The target is L-dopachrome isomerase from Crepidotus variabilis.

Target sequence: MPLITLITNVQVEDSKGLNLELSKFSSETLGMPHIIISVNVVQSDSLSFAGSFDPAFFLKVESLGDNISPEANVKYTEAYSTFLKDKLSIPNDRGFIFFVDVGKTNIGFKGTTVAVLQEALAKVTEAQGDRSETLIQNRILSR

Starting binder sequence: MTLEDLKKQIKETYKMAEKRKDSPNLQAQYLIALVEWGKLYIDLAKKQGISEDEALQDLYNYMQKLAKEHGLQGLAFSEKKVYAINGN

The two are predicted to dock like this:
């Protein structure tokens, strides 16, 4: 359930275009299906870094801890730094990238938490081992 | 995005869910995504004049094919279970 927030003082002529590029890039980089990724791109003239309004960024990656780790975050930083330089010409020393473990009990989706959804899916998956074979046989015999 | 594109996403998501059995939290994310892909498949199929029952049957058959082709086990979604998760 990754949420990616980009704030920059660089002008963004096509913010929706950049958003969709960042969304696809994040799906590939984080190894998460695009359908569960959210991205927000915010242009703000008031963003400063080190007391300067020179080109700068703020990037936050909020995700479950199993997807983020000390070793993975080094790789994610390299990838996102390249993206920011290629797309916005912002040097990798002009902002911080924050990785935040949100926890499955602290993410809401479909009117409940991810923890509740995970438990529901585990019950379905456990029952499906036997019931999947039965359902296949029933479909073949009934058709 | 086409019905074929959605099947490709379902295939990749299913493979990742099976690959990440080592992490219940990561696997859950792939399973939740798989359900959302299935919903989009059904919605698009209905817009093209395919009935919900036919679309569910097609997804079920596709998932069983994937399980056999890739040696995947234990993550076969029945049409009823996919529907129940999406409906509640």

Every structure here is a model, and each effect on binding comes from a calculation on the interface rather than from an experiment.

## Variant 1

The binder takes S23->D, Y60->F and G87->V. S23 hydrogen-bonds to target D66, Y60 hydrogen-bonds to the backbone of target I136 and leans on R139, and G87 has no lasting partner.

The combination is predicted to destabilize the complex and is dropped. D23 sets a negative charge beside target D66, while F60, lacking the hydroxyl, leaves the target, and V87 stays clear. Either of the first two changes could explain the loss.

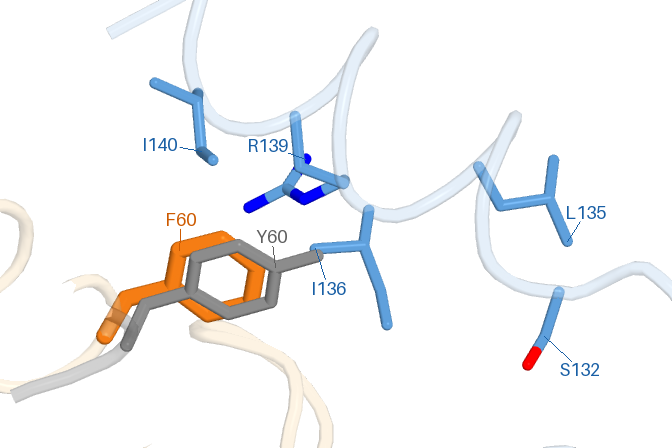
Y60->F near target I136 and R139, with the old side chain gray, the new one orange and target residues blue. The close-ups each come from a single predicted structure, whose polar contacts are dashed; the discussion ignores those that don't recur across predictions.

## Variant 2

Q29->H alters a residue in the binder's second helix that hydrogen-bonds to the backbone of target M1 and nestles against M32 and L64.

The calculation disfavors it. Histidine keeps those contacts and reaches target I36, but the binder shifts, and its N25 loses a hydrogen bond to target Q118. A rigid ring probably fits here less easily than a flexible chain.

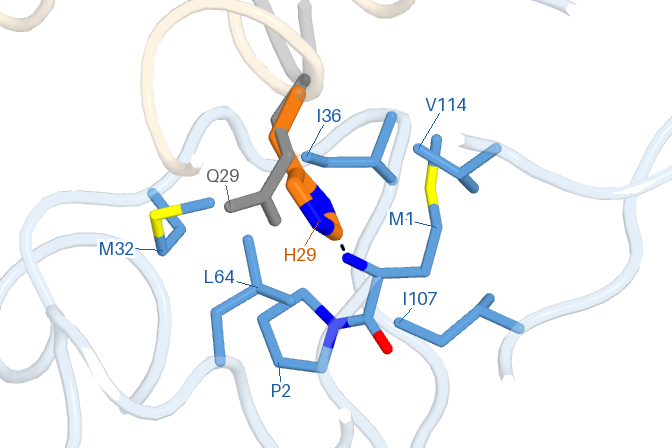
Q29->H among target M1, M32, I36 and L64.

## Variant 3

Here the mutations are A33->L, Y60->E and Q64->M. Binder A33 sits against target P33 and I36, while Y60 and Q64 both touch target I136.

This variant is far less likely to bind, by the model, which cannot place it reliably on the target. Leucine may be too large for the alanine's space, though the other mutations could also contribute.

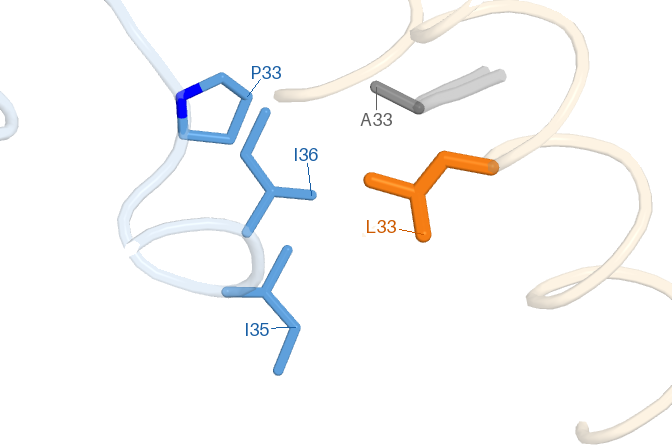
A33->L beside target P33, I35 and I36.

## Variant 4

N25->H, L26->K and A76->N come together. N25 hydrogen-bonds to target D66, K104 and Q118, L26 lies against D66 and N67, and the backbone of A76 bonds to target Q128.

The set is predicted to be severely damaging, and no dependable docking emerges. Disturbing the start of the second helix, with its polar network, is a plausible cause, but no single mutation can be blamed.

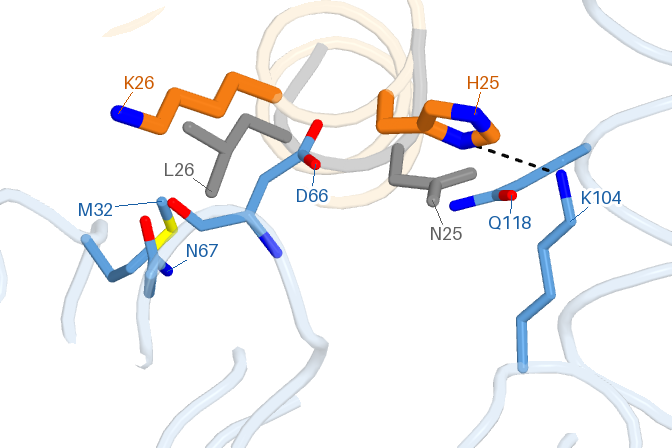
N25->H and L26->K near target D66, N67, K104 and Q118.

## Variant 5

Q57->Y replaces a glutamine in the binder's third helix that rests on target R139 and hydrogen-bonds to it.

The mutation is predicted to stabilize the complex, so this becomes the working design. The tyrosine itself makes no persistent target contact. Instead the binder repositions, bringing M16 of its first helix onto target G31, M32 and P33. The gain seems indirect, perhaps arising from this added nonpolar burial.

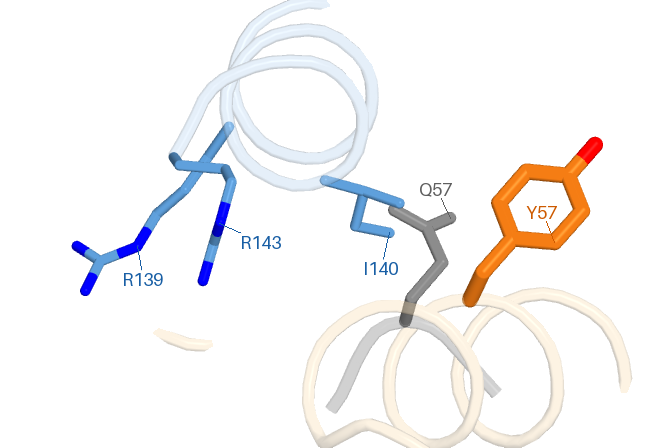
Q57->Y near target R139, I140 and R143.

## Variant 6

The working design receives A33->L, K81->V and N86->Y. A33 still adjoins target P33 and I36, K81 now lies along target L121 and T125, and N86 hydrogen-bonds to target K110.

Binding is predicted to diminish sharply, with no trustworthy arrangement of the chains. Leucine at binder position 33 is shared with variant 3, which strengthens the suspicion of crowding without isolating it.

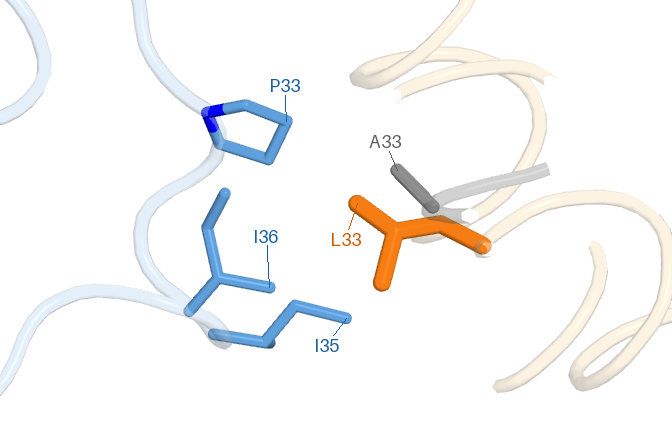
A33->L next to target P33, I35 and I36.

## Variant 7

A33->S, on its own, adds a hydroxyl to the methyl group that faces target P33 and I36.

The calculation strongly disfavors it, and the model finds no convincing binding position. Even this small addition suffices. Taken with the leucine variants, it suggests a tight, nonpolar site with little room for bulk and nothing to satisfy a buried hydroxyl.

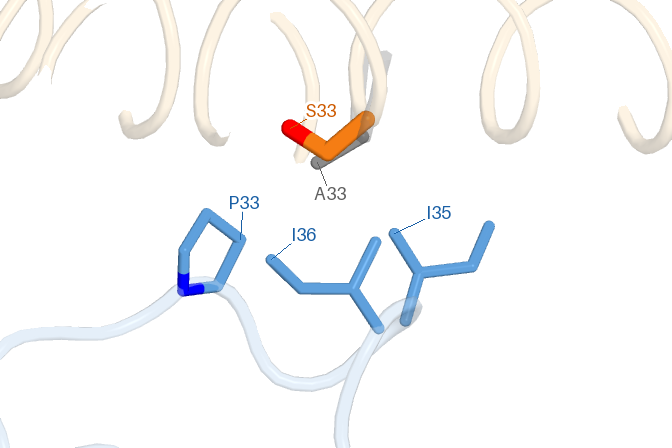
A33->S facing target P33, I35 and I36.

## Variant 8

Q9->E, Q29->E and Y57->E introduce glutamates. Q9 touches target H34, Q29 bonds to the backbone of target M1 beside M32 and L64, and Y57 is out of contact.

Together they are predicted to be advantageous and enter the working design. E29 keeps the glutamine's contacts, E9 only grazes target H34, and E57 remains free. As the binder resettles, its L31 and V35 meet target T125 and L121, and its Q64 bonds to target E126. That reseating may explain the gain, but credit cannot be divided.

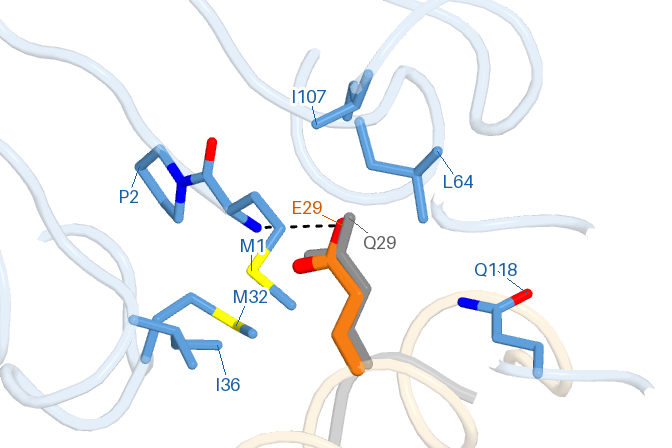
Q29->E among target M1, M32 and L64.

## Variant 9

Next are S23->L, N25->I and E29->Q. S23 and N25 both hydrogen-bond to target D66, N25 also bonds to K104, and E29 engages the backbone of target M1.

The variant is much less likely to bind, by the model. Q29 retains its contacts, but L23 hardly reaches target D66 and I25 touches it without bonding. Binder M16 also leaves the target. Stripping polar partners from a carboxylate is the likely cost.

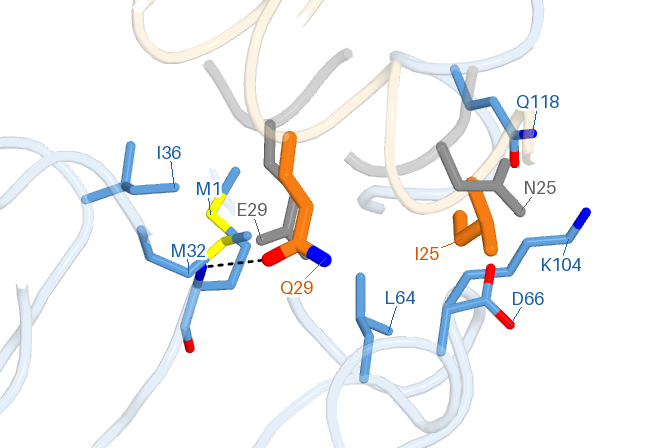
E29->Q and N25->I near target M1, L64, D66 and K104.

## Variant 10

H70->R changes a residue in the binder's third helix that has no regular contact with the target.

It is predicted to destabilize the complex severely. Arginine makes no contact either, yet the binder moves: its M16 loses target G31 and M32, and its R20 loses the backbone of target D66. The contacts do not explain how this substitution causes the movement.

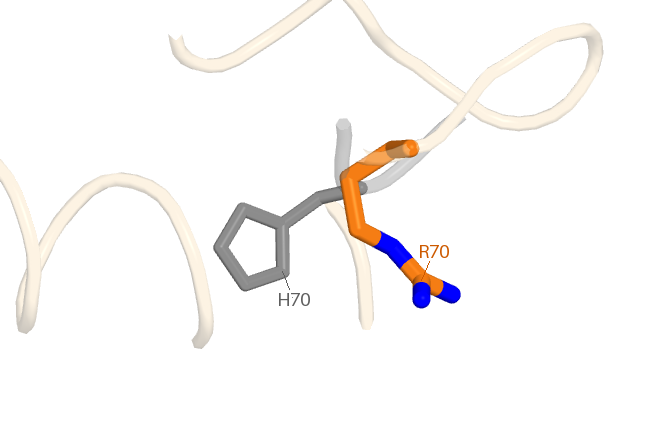
H70->R, with the old binder overlaid on the new pose and no target residue near enough to draw.

## Variant 11

I85->V shortens a residue in the binder's C-terminal loop that, in the working design, has no consistent target partner.

The change is predicted to be tolerated, without a gain, so isoleucine stays. Valine touches target L121, and binder I32 picks up target Q118. Either branched, nonpolar side chain appears adequate here.

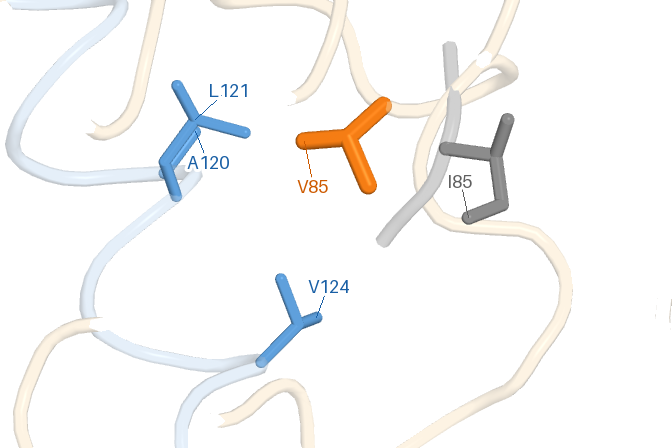
I85->V near target A120, L121 and V124, with the old binder overlaid on the new pose.

## Variant 12

N86->Q lengthens the neighboring loop residue, which just brushes target K110.

The calculation is essentially indifferent, and the mutation is not kept. Glutamine loses the contact, and the binder shifts, giving up backbone hydrogen bonds from its A76 and S78 to target E126 and V124. Those loop pairings may therefore contribute little.

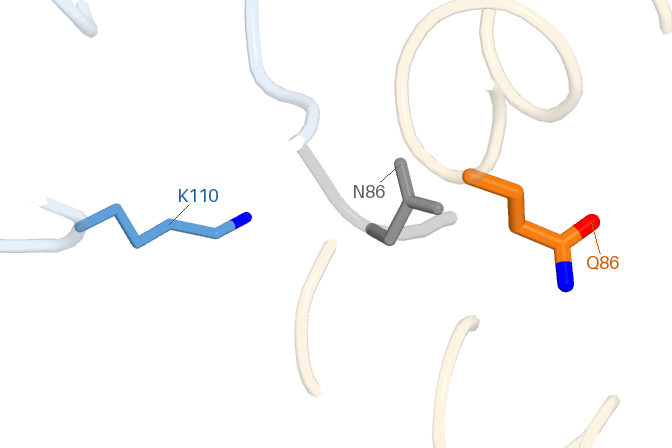
N86->Q near target K110.

## Variant 13

R20->H replaces an arginine in the binder's first helix that hydrogen-bonds to target N67 and the backbone of D66.

This is predicted to diminish binding greatly. Histidine makes no sustained contact, binder M16 slips off target M32 and P33, and binder N25 loses target K104. Arginine's reach and hydrogen-bond donors probably tether this helix in a way the shorter ring cannot.

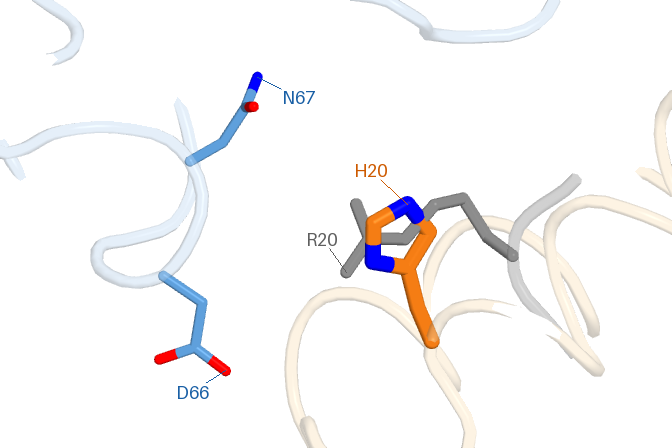
R20->H near target D66 and N67.

## Variant 14

E29->Q, now alone, restores the original amide at the position bonded to the backbone of target M1 and flanked by M32 and L64.

The swap is predicted to be neutral, and E29 stays. Glutamine makes the same contacts, so shape and hydrogen bonding seem to matter more than charge. This also points to the mutations at binder positions 23 and 25 as the trouble in variant 9.

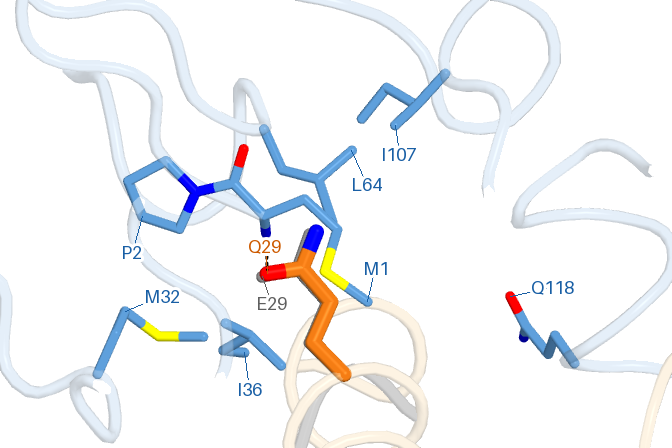
E29->Q among target M1, M32 and L64.

## Variant 15

This variant combines S23->N, A28->K and L44->E. S23 hydrogen-bonds to target D66, A28 abuts target Q118, and L44 is away from the interface.

The trio is predicted to boost binding and becomes the working design. N23 preserves the bond to target D66, K28 stays against Q118 despite the nearby positive charge of K104, and E44 remains unengaged. Binder R20 trades the backbone of target D66 for that of L30, while binder I32 and I85 gain target Q118 and V124. Closer overall packing may be responsible, though no mutation is isolated.

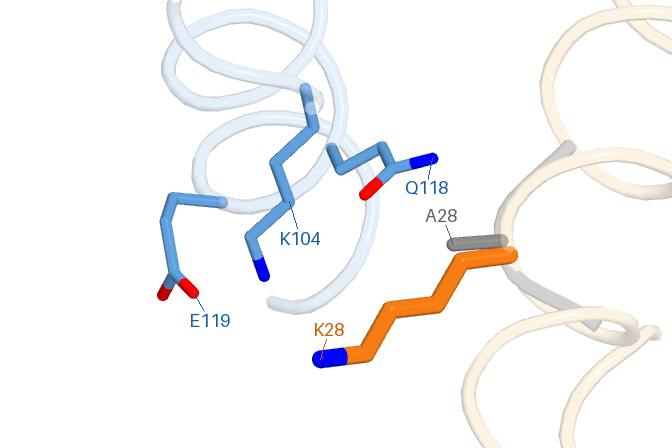
A28->K near target K104, Q118 and E119.

## Variant 16

The mutations are E9->T, E29->M and W37->I. E9 skims target H34, E29 bonds to the backbone of target M1, and W37 covers target H34 and I35.

They are predicted to be highly damaging. T9 remains marginal, M29 keeps its nonpolar neighbors but loses the hydrogen bond, and I37 reaches only target I35. Binder N23 also loses its bond to target D66. The missing polar anchors and smaller aromatic-site replacement could each matter.

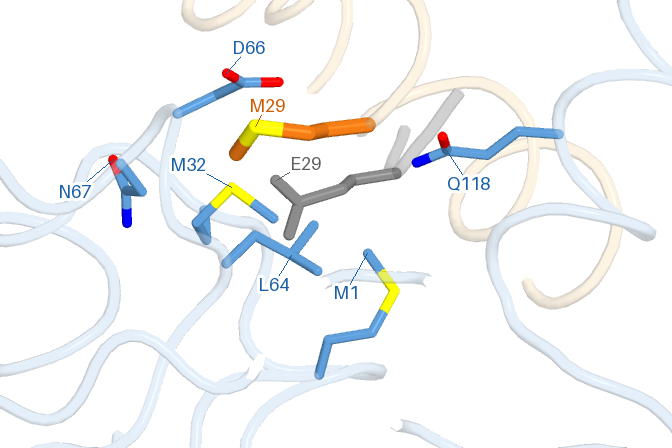
E29->M near target M1, M32 and L64.

## Variant 17

R20->A, Y30->N and A33->I all affect residues facing one target segment. R20 bonds to target N67 and the backbone of L30, Y30 bonds to the backbone of target G31 and lies over M32 and P33, and A33 meets target P33 and I36.

The calculation heavily disfavors the variant and yields no credible complex. That fits the earlier sensitivity of binder positions 20 and 33, but leaves the role of Y30 unresolved.

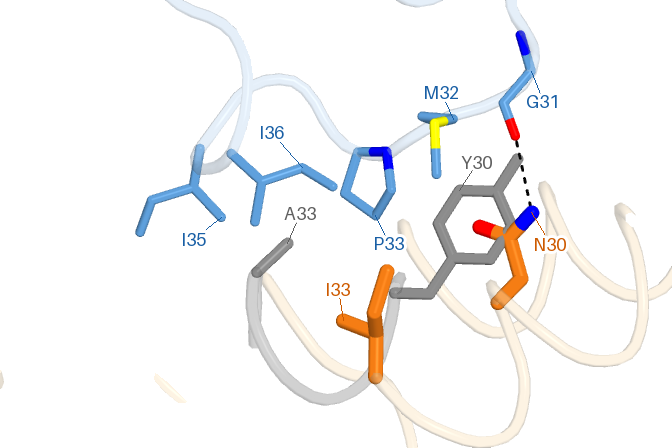
Y30->N and A33->I beside target G31, M32, P33 and I36.

## Variant 18

N25->M, E36->R and I85->M are applied together. N25 bonds to target D66, and E36 forms a salt bridge with target K110 beside I35 and F109. I85 now touches target L121 and V124, with its backbone bonded to K110.

The variant is less likely to bind, by the model. M25 exchanges the bond for a contact with target K104, R36 bonds to the backbone of target I35 but forfeits the salt bridge, and M85 disengages. Any of these could account for the decline.

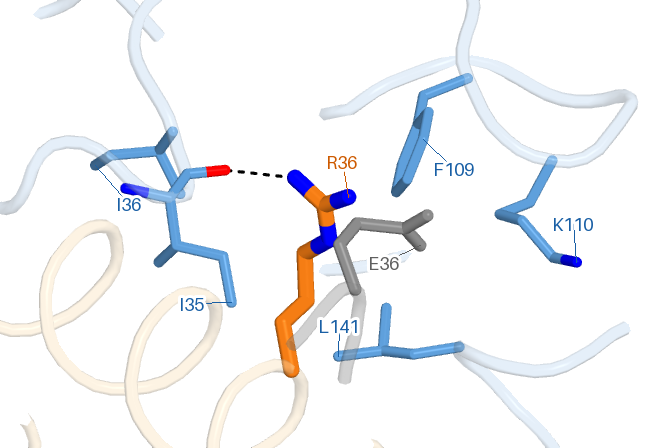
E36->R near target I35, F109 and K110.

## Variant 19

Q64->R replaces a glutamine in the binder's third helix that hydrogen-bonds to target E126.

It is predicted to be tolerated but no improvement, and is set aside. Arginine forms no lasting salt bridge with that glutamate, and in the shifted complex binder I85 loses target K110 and L121. The original hydrogen bond appears dispensable.

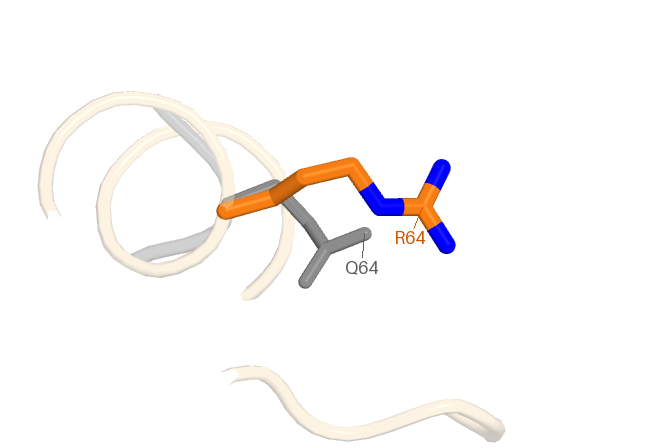
Q64->R, with the old binder overlaid on the new pose and no target residue within drawing range.

## The resulting design

The best design is variant 15, which carries Q9->E, S23->N, A28->K, Q29->E, L44->E and Q57->E. Its modelled interface is confident, and it is predicted to bind far better than the starting design.

Final sequence: MTLEDLKKEIKETYKMAEKRKDNPNLQKEYLIALVEWGKLYIDEAKKQGISEDEALEDLYNYMQKLAKEHGLQGLAFSEKKVYAINGN

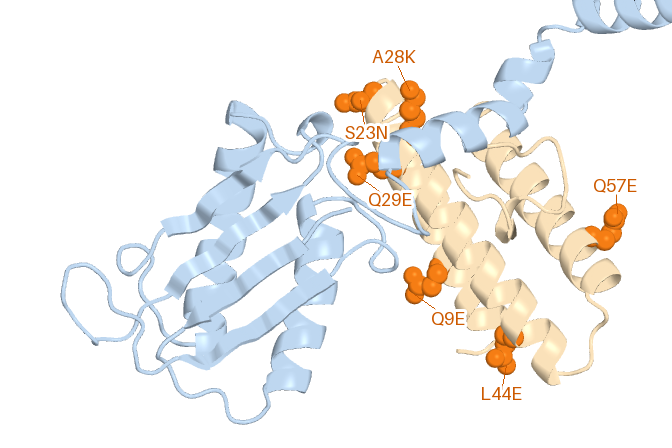
The final complex, with the target pale blue, the binder pale orange and side chains that differ from the start as orange spheres.

## What this target wants

The predictions favor a binder whose second helix lies closely along target residues 31 to 36. Binder position 33 needs alanine, among the residues tried. Around it, M16, Y30, W37 and L40 cover target M32, P33, H34 and I35, while I32 meets target M1, F109 and L117. Those nonpolar contacts are supported by the structures more than by individual tests.

At the polar edge, the models favor arginine at binder position 20 and glutamate or glutamine at 29. Variants with several mutations also suggest keeping neutral hydrogen-bonding residues at 23 and 25 for target D66, and an acid at 36 for target K110. Binder positions 64, 85 and 86 accept the substitutions tried singly.

The calculations argue against bulk or polarity at binder position 33, histidine at 20 or 29, and probably acidic or greasy residues facing target D66. Distance from the interface is no guarantee of safety, as H70->R shows, so each mutation is best judged by how the whole binder sits afterward.